The target was a DUF2285 domain-containing protein from Bradyrhizobium. Its site was a largely helical surface, mixing hydrophobic and charged side chains, together with the loop at its N-terminus.

Target sequence: MNRPPVDPDVADAAPNESAMTTYDEQHVVTYIRLLQAEGEGADWREVARIVLHIDPEREPERARTAYQSHLARAKWVTEQGRLLRGAGSK

The binder was a nanobody, starting from this sequence: QVQLQESGGGLVQPGGSLRLSCAASGFTGIDLLMSWVRQAPGEGREWVSTINLFNPKTYYADSVEGRFTIARDNVKNTLYLLMDSLKSDDTAVYYCARWVLRNWLDDVEYWGQGTQVTVSS

Co-folded model of the target and the binder:
């Protein structure tokens, strides 16, 4: 079964490759959660704690790096016309 | 309130074809996955196929790969399952399921009521 996980563990930093990676395929739901949280104005520290599983009070730089890199990666995947093309309220 | 409505089931002879439809209404949030799941009499539910709506990638159980095709129509917000080369083992109630991210904290799974597919000579 190739169902992407809803709440997988994450690396300290998202990939910075010019193409989709296996990590990206396993984290597509993570990326959607980050984009939706940003659109709802959620506090990035709470997003890191809940979505990325990193405690921003114990590990503030690790949490910030993980959040920023994964959010940037989520936006990159969306620009490739893949992540949110068919999603949404239609 | 999200409602899923399956249609297109029926009685068909072995080797025949059917197209199932799943219409959605009252939708809010972001689709994570849409799936077809079937349940034969006296059996547990069996996953059939999934489409990833945020990166349109399709997945199939080994038992149906090459015979079934999952597709969706974004304009009508409708999921399809095109079933070819049907066999008696495909006899089941077919359910449409949708995993939805209602907000970034809350995911929920919605199910339709099912449509019967019967493959009988």
């Amino acid at each position: 079964m190739n169902r992407p996980p809803v709440d997988p563990d994450v690396a300290d930093a998202a990939p910075n490759e010019s193409a989709m990676t296996t990590y990206d395929e396993q984290h597509v739901v993570t990326y959607i959660r980050l984009l939706q949280a940003e659109g709802e104005g959620a506090d990035w520290r709470e997003v890191a704690r809940i979505v990325l599983h990193i405690d921003p009070e114990r590990e503030p730089e690790r949490a910030r790096t993980a959040y920023q890199s994964h959010l940037a990666r989520a936006k990159w995947v969306t620009e490739q016309g893949r992540l949110l093309r068919g999603a949404g309220s239609k | 309130q999200v409602q899923l409505q399956e249609s297109g089931g029926g009685l068909v002879q072995p080797g025949g074809s059917l197209r199932l439809s799943c219409a959605a209404s009252g939708f809010t949030g972001i689709d994570l996955l849409m799936s077809w799941v079937r349940q034969a009499p006296g059996e547990g539910r069996e996953w059939v196929s999934t489409i990833n709506l945020f990166n349109p990638k399709t997945y199939y159980a080994d038992s149906v790969e090459g015979r079934f095709t999952i597709a969706r129509d974004n304009v009508k917000n409708t999921l399809y399952l095109l079933m070819d080369s049907l066999k008696s083992d495909d006899t089941a109630v077919y359910y449409c399921a949708r995993w939805v991210l209602r907000n970034w904290l809350d995911d929920v799974e919605y199910w339709g009521q099912g449509t019967q597919v019967t493959v009988s000579s």

Residues are numbered sequentially along each chain, without an antibody numbering scheme. All structures were modelled, and every verdict on binding is a prediction drawn from those models rather than a measurement.

In the starting model, CDR1 residues I30 and L32 lay against target I32, as did F54 of CDR2, while binder K57 formed a salt bridge with target E25. In CDR3, L101 rested on target I32, R33 and Q36, W104 sat among target side chains from Q36 to V51, and L105 touched target I50. Binder L33, W47, Y59 and W99 met the target's N-terminal loop. Each mutant was built on and compared with the reference, the best design up to that point.

N55→Y + N103→S was predicted to be beneficial. In CDR2, N55 had only grazed target M20, whereas the larger tyrosine ring settled against it. In CDR3, N103 had brushed target Q36 and E40, and the serine formed a hydrogen bond to E40, which neighbouring binder W104 now also touched. Either the packing or the bond could have helped, and both mutations entered the reference.

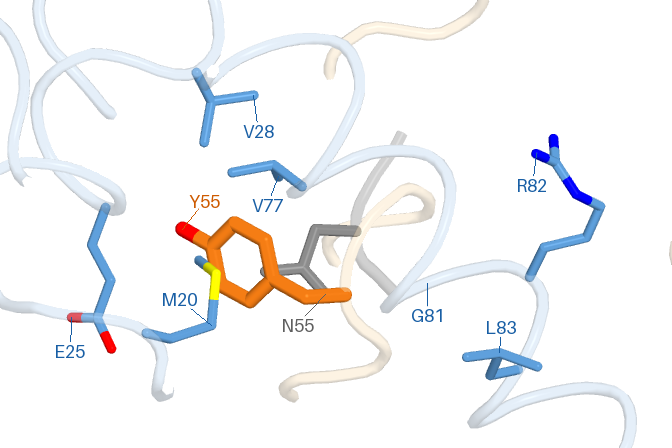
N55→Y near target M20, E25 and V28, with the old side chain in gray, the new one in orange and target residues in blue. Throughout, dashed lines are the polar contacts of just the one model drawn; only those that persist from model to model count as bonds in the text.

W104→F was strongly disfavored by the calculation. The tryptophan had contacted target Q36, A37, E40, A42, E46, V47, I50 and V51. Phenylalanine kept the backbone hydrogen bond to target R33 but packed only against I50 and V51, suggesting that the smaller ring could not span the pocket. Polar links from binder L53, S103 and E109 also disappeared.

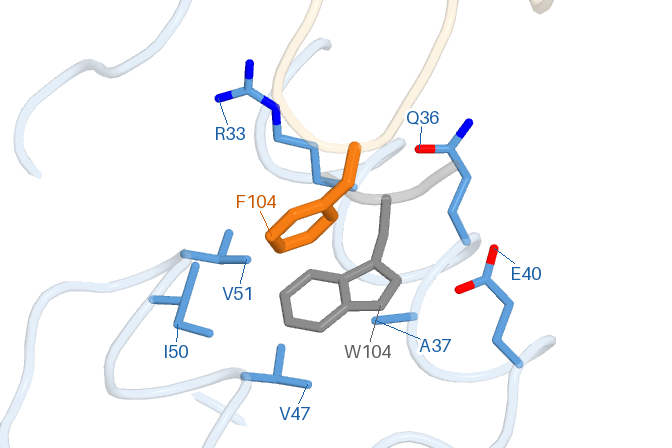
W104→F among target R33, Q36, E40, I50 and V51.

Y55→Q + L101→V was predicted to be strongly deleterious. The glutamine lay against target E25 instead of M20, and the shorter valine kept target I32 but no longer reached R33 or Q36. Binder W104 also lost its backbone bond to target R33. CDR3 may have been less well seated, though neither mutation was tested alone.

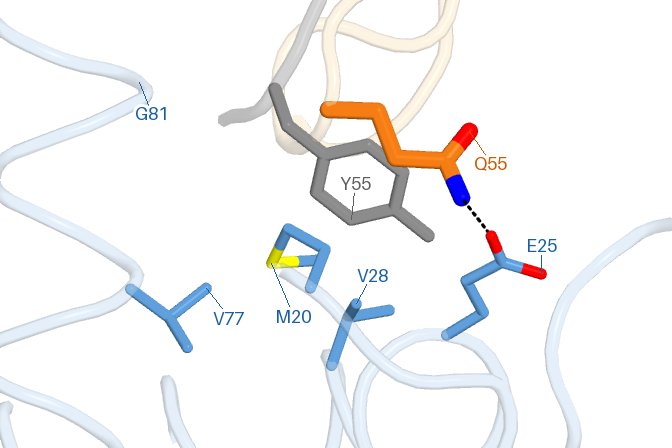
Y55→Q beside target M20, E25 and V28.

Y59→M, in CDR2, was predicted to be neutral and was not kept. The tyrosine had only skimmed target M1 and E25 in the reference, and methionine made no lasting contact, so there was probably little to lose.

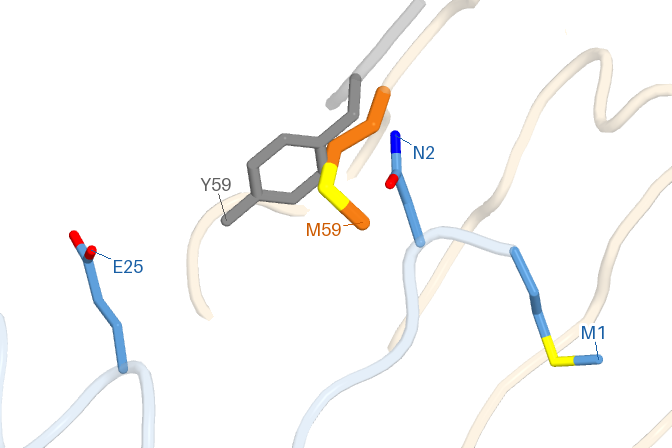
Y59→M near target M1, N2 and E25.

The calculation strongly disfavored W104→L. The nanobody could no longer be placed reliably on the target, leaving no new contacts to interpret. Leucine is hydrophobic but lacks the broad, flat indole, so hydrophobicity alone appeared insufficient.

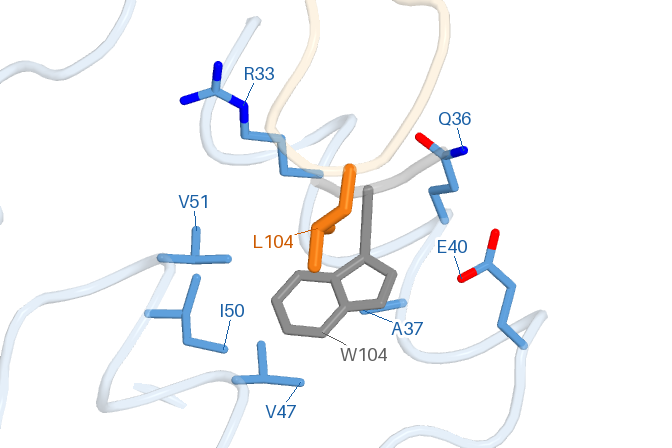
W104→L with target A37, V47, I50 and V51.

R102→S + W104→F was predicted to be highly deleterious and gave no dependable model of the complex. R102, in CDR3, had made only glancing contact with target Q36. Since W104→F was already costly alone, the serine's share was unclear.

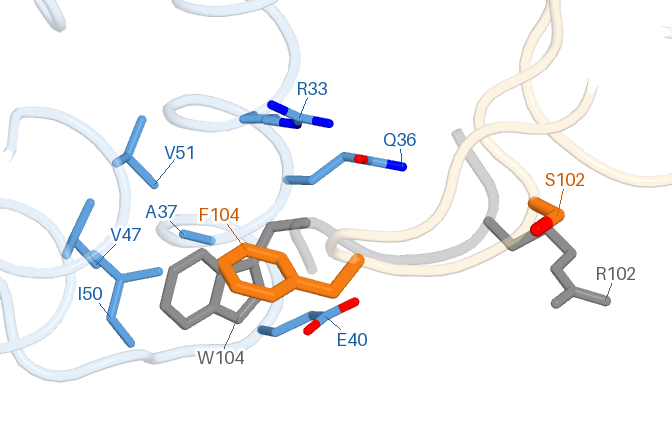
R102→S + W104→F near target R33, Q36, E40 and I50.

W104→V was heavily disfavored by the calculation, and its position on the target was uncertain. A short, branched side chain presumably left most of the tryptophan's space empty.

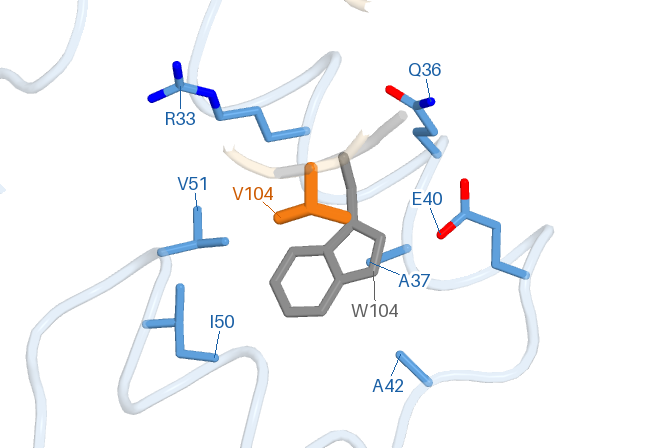
W104→V with target A37, A42, I50 and V51.

P56→G + W104→F was predicted to be deleterious. Neither residue at CDR2 position 56 held a steady contact, but neighbouring K57 lost its salt bridge to target E25. This time the phenylalanine had backbone bonds to target R33 and E40 and touched Q36, A37, A42 and V51, while missing E46, V47 and I50. The penalty was smaller than for W104→F alone, yet the ring again covered only part of the pocket.

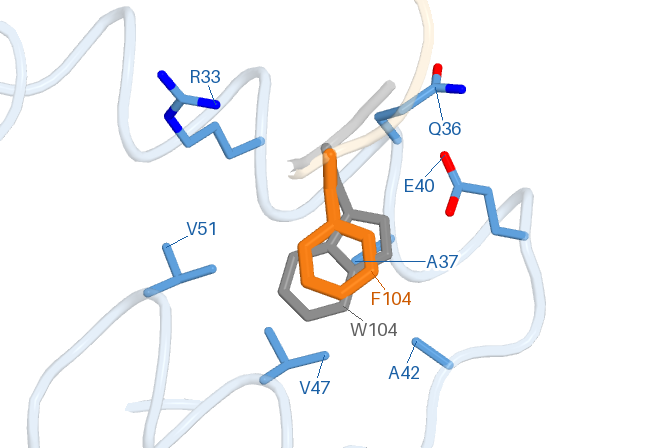
W104→F among target Q36, A37, A42 and V51.

L101→E was strongly disfavored by the calculation, with no trustworthy placement of the binder. Leucine had covered target I32, R33 and Q36. Although that arginine offered a possible partner, partly burying a carboxylate beside I32 probably cost more than pairing could repay.

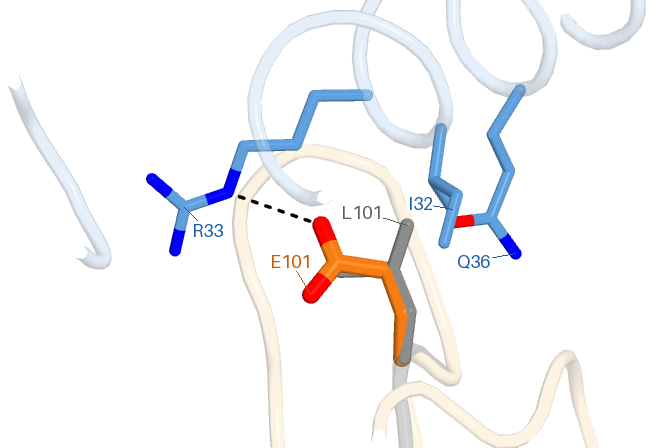
L101→E beside target I32, R33 and Q36.

W104→Q was predicted to be strongly deleterious and left the binding mode unresolved. Glutamine can donate a hydrogen bond, as the indole can, but offers little nonpolar surface for target V47, I50 and V51, which may explain the loss.

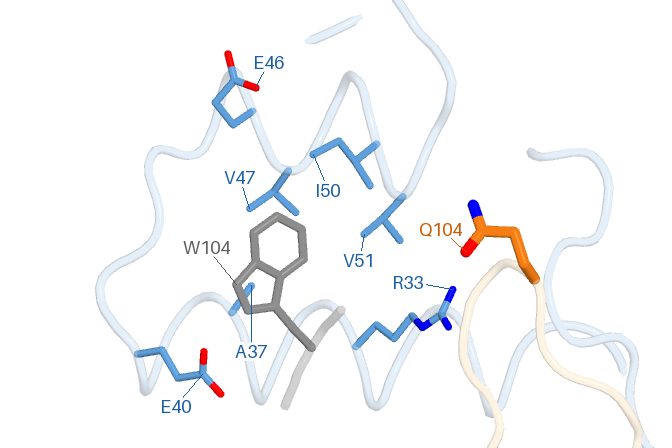
W104→Q laid onto the reference pose, near target V47, I50 and V51.

L32→Y + L101→N was predicted to be neutral, so the reference stood. In CDR1, tyrosine preserved the leucine's contacts with target V29 and I32. The asparagine stayed against target I32 and hydrogen-bonded to Q36, while binder F54 gained contacts with target V28, Y31 and V77. An uncharged polar residue thus seemed tolerable at 101, at least in this pairing.

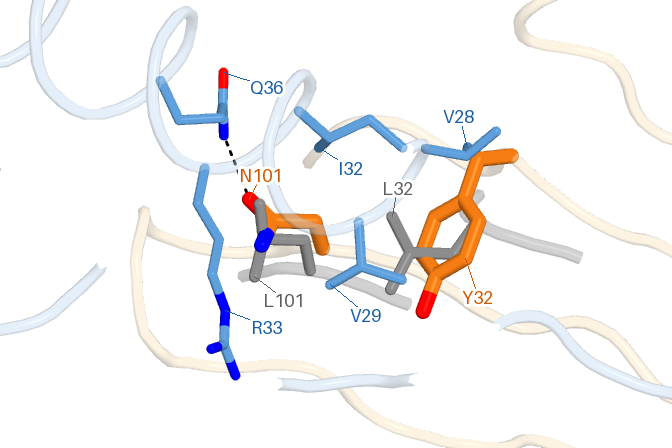
L32→Y + L101→N with target V29, I32, R33 and Q36.

The calculation heavily disfavored W104→R and found no convincing arrangement of the complex. Target E40 and E46 might have complemented an arginine, but its charged, flexible side chain was probably a poor match for the pocket's nonpolar part.

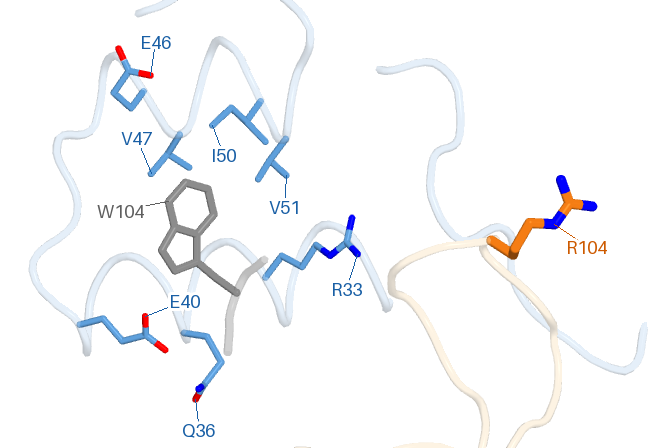
W104→R laid onto the reference pose, near target E40, E46 and I50.

W104→N was predicted to be highly deleterious. Again no reliable complex emerged, consistent with a small amide supplying neither the bulk nor the hydrophobic surface of tryptophan.

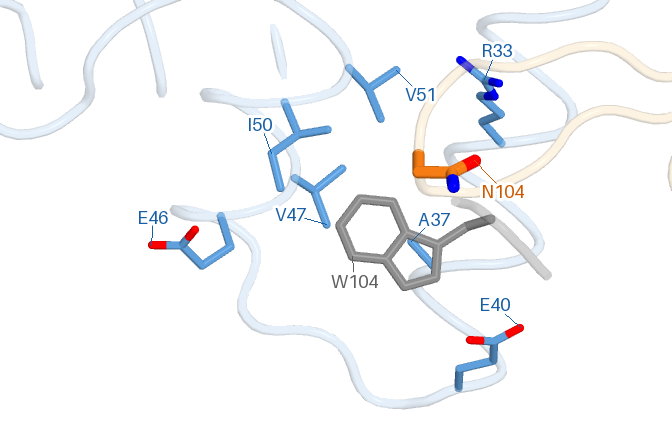
W104→N laid onto the reference pose, near target A37, V47 and V51.

F54→W + W104→Y was strongly disfavored by the calculation. The new tryptophan in CDR2 kept target I32 and added V28, V77 and T78. The tyrosine stayed near target Q36, A37, E40 and A42, but lost E46, V47, I50, V51 and the backbone bond to R33. Given the other replacements of W104, that loss was the likelier cause, though the mutations were not separated.

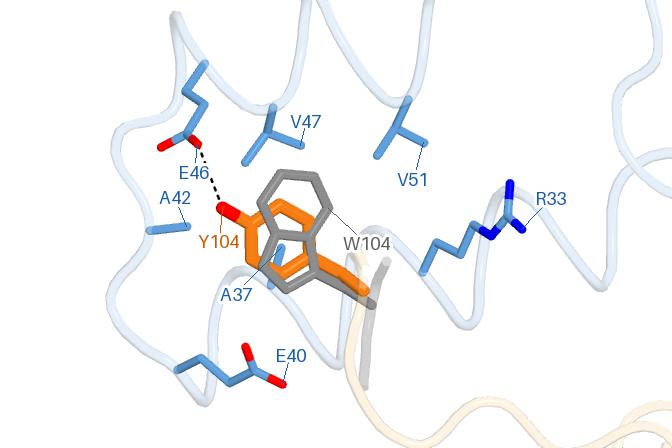
W104→Y among target R33, A37, E40 and A42.

I30→S + K57→R was favored by the calculation and became the reference. Serine gave up the CDR1 isoleucine's contact with target I32. Arginine kept the salt bridge to target E25 and also lay against that residue, while binder Y55 reached target G81. The broader guanidinium group may have suited the glutamate better, but the gain belonged to the pair.

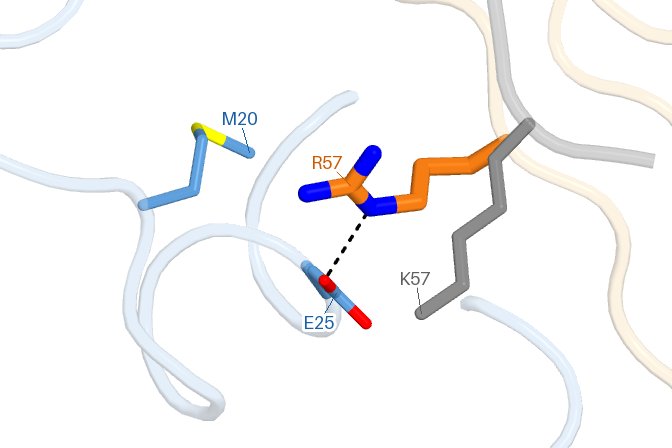
K57→R beside target M20 and E25.

D107→L, in CDR3, was predicted to be beneficial and was carried forward. It traded a salt bridge with target R33 for nonpolar contact with target V29. Binder L32 and L33 also closed on that valine as W99 left it, and binder S103 lost its bond to target E40. A cluster of leucines around V29 was plausibly worth more than the polar links given up.

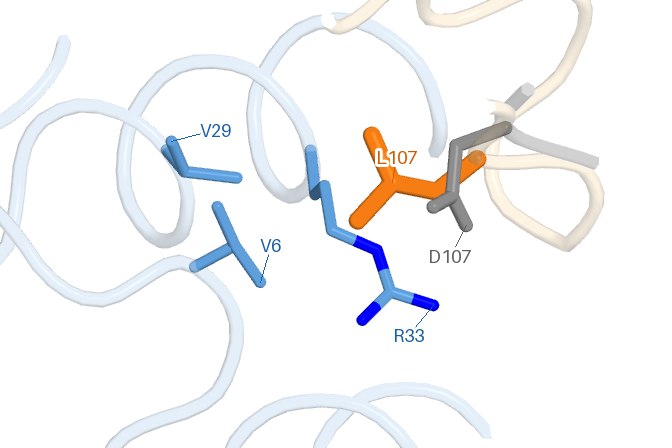
D107→L near target V6, V29 and R33.

P56→D + L105→G was predicted to be strongly deleterious. The proline had by now come to rest on target L84; aspartate instead met target R85 and formed a salt bridge with K90. Glycine lost the leucine's contact with target I50, and adjacent binder W104 lost a backbone bond to target E40. Both mutations removed nonpolar contact and may have loosened their loops, so either could have been responsible.

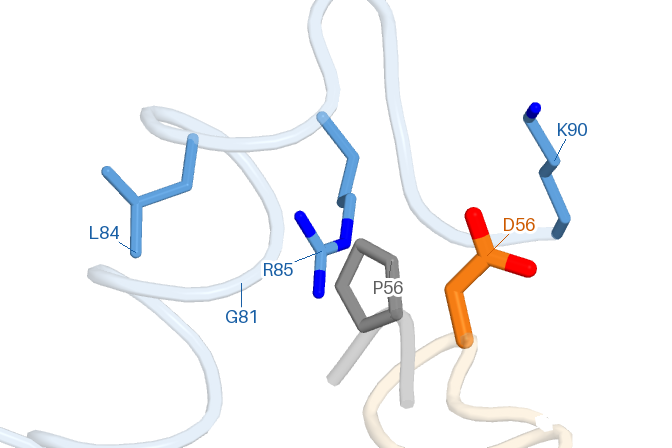
P56→D with target L84, R85 and K90.

The calculation favored F54→T, which joined the reference. Threonine, like phenylalanine, touched target V28 and I32 and made a backbone hydrogen bond to target R85. The contacts did not explain the gain, but they suggested that this CDR2 position needed no aromatic ring.

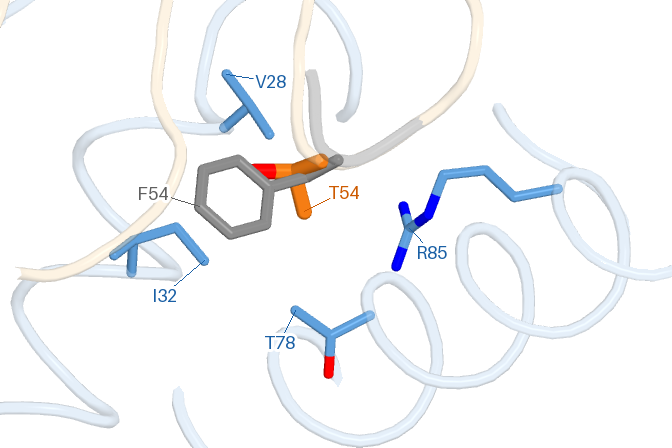
F54→T among target V28, I32, T78 and R85.

N52→D + L101→F was predicted to be deleterious. In CDR2, aspartate retained little of the asparagine's contact with target V28, which binder T54 also lost. Phenylalanine kept target I32 and R33 and reached V29, while binder L32 and L33 came away from that valine. Either a charge beside a hydrophobic patch or crowding by the ring could have accounted for the result.

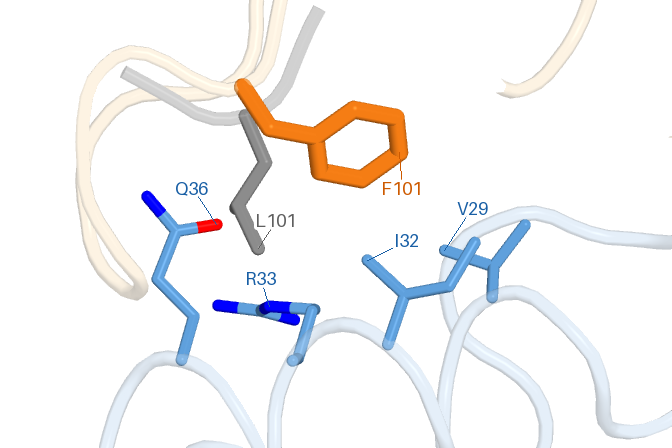
L101→F beside target V29, I32, R33 and Q36.

The best design overall carried I30→S + F54→T + N55→Y + K57→R + N103→S + D107→L. It was strongly favored by the calculation over the start, and its interface was modelled with confidence.

Final sequence: QVQLQESGGGLVQPGGSLRLSCAASGFTGSDLLMSWVRQAPGEGREWVSTINLTYPRTYYADSVEGRFTIARDNVKNTLYLLMDSLKSDDTAVYYCARWVLRSWLDLVEYWGQGTQVTVSS

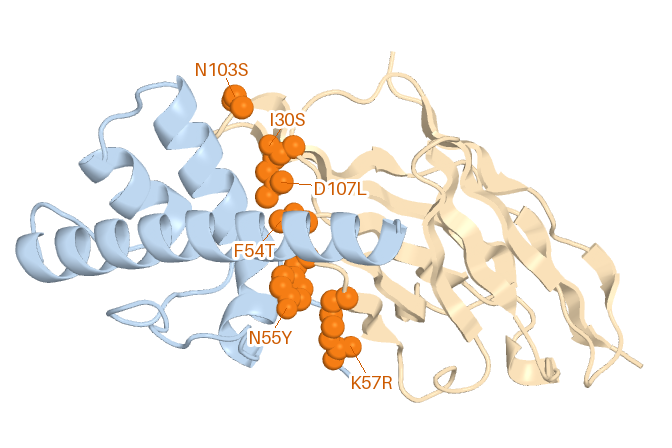
The whole final complex, with the target in pale blue, the binder in pale orange and side chains that differ from the start as orange spheres.

Above all, the predictions favored tryptophan at binder position 104, spanning the target pocket from Q36 and A37 to V47, I50 and V51, with backbone bonds to R33 and E40. Around it they favored leucines: binder L101 on target I32, R33 and Q36, binder L107 with L32 and L33 on target V29, and, on less direct evidence, binder L105 on target I50. In CDR2, the preferred combination was a compact threonine at 54 against target V28 and I32, tyrosine at 55 against target M20, Q80 and L84, proline at 56, and arginine at 57 paired with target E25. The binder's serines at 30 and 103 arrived only in double mutants and held no steady contact in the final model, so their own value remained uncertain.

The predictions argued against every tested replacement of binder W104, even aromatic ones, and against a negative charge at 101. Valine or phenylalanine at 101, glycine at 105, glutamine at 55 and aspartate at 52 or 56 also called for caution, although each was seen only alongside another mutation. On this surface, the calculation generally favored well-fitted cover of the hydrophobic patches, and a new salt bridge was no guarantee of a better design.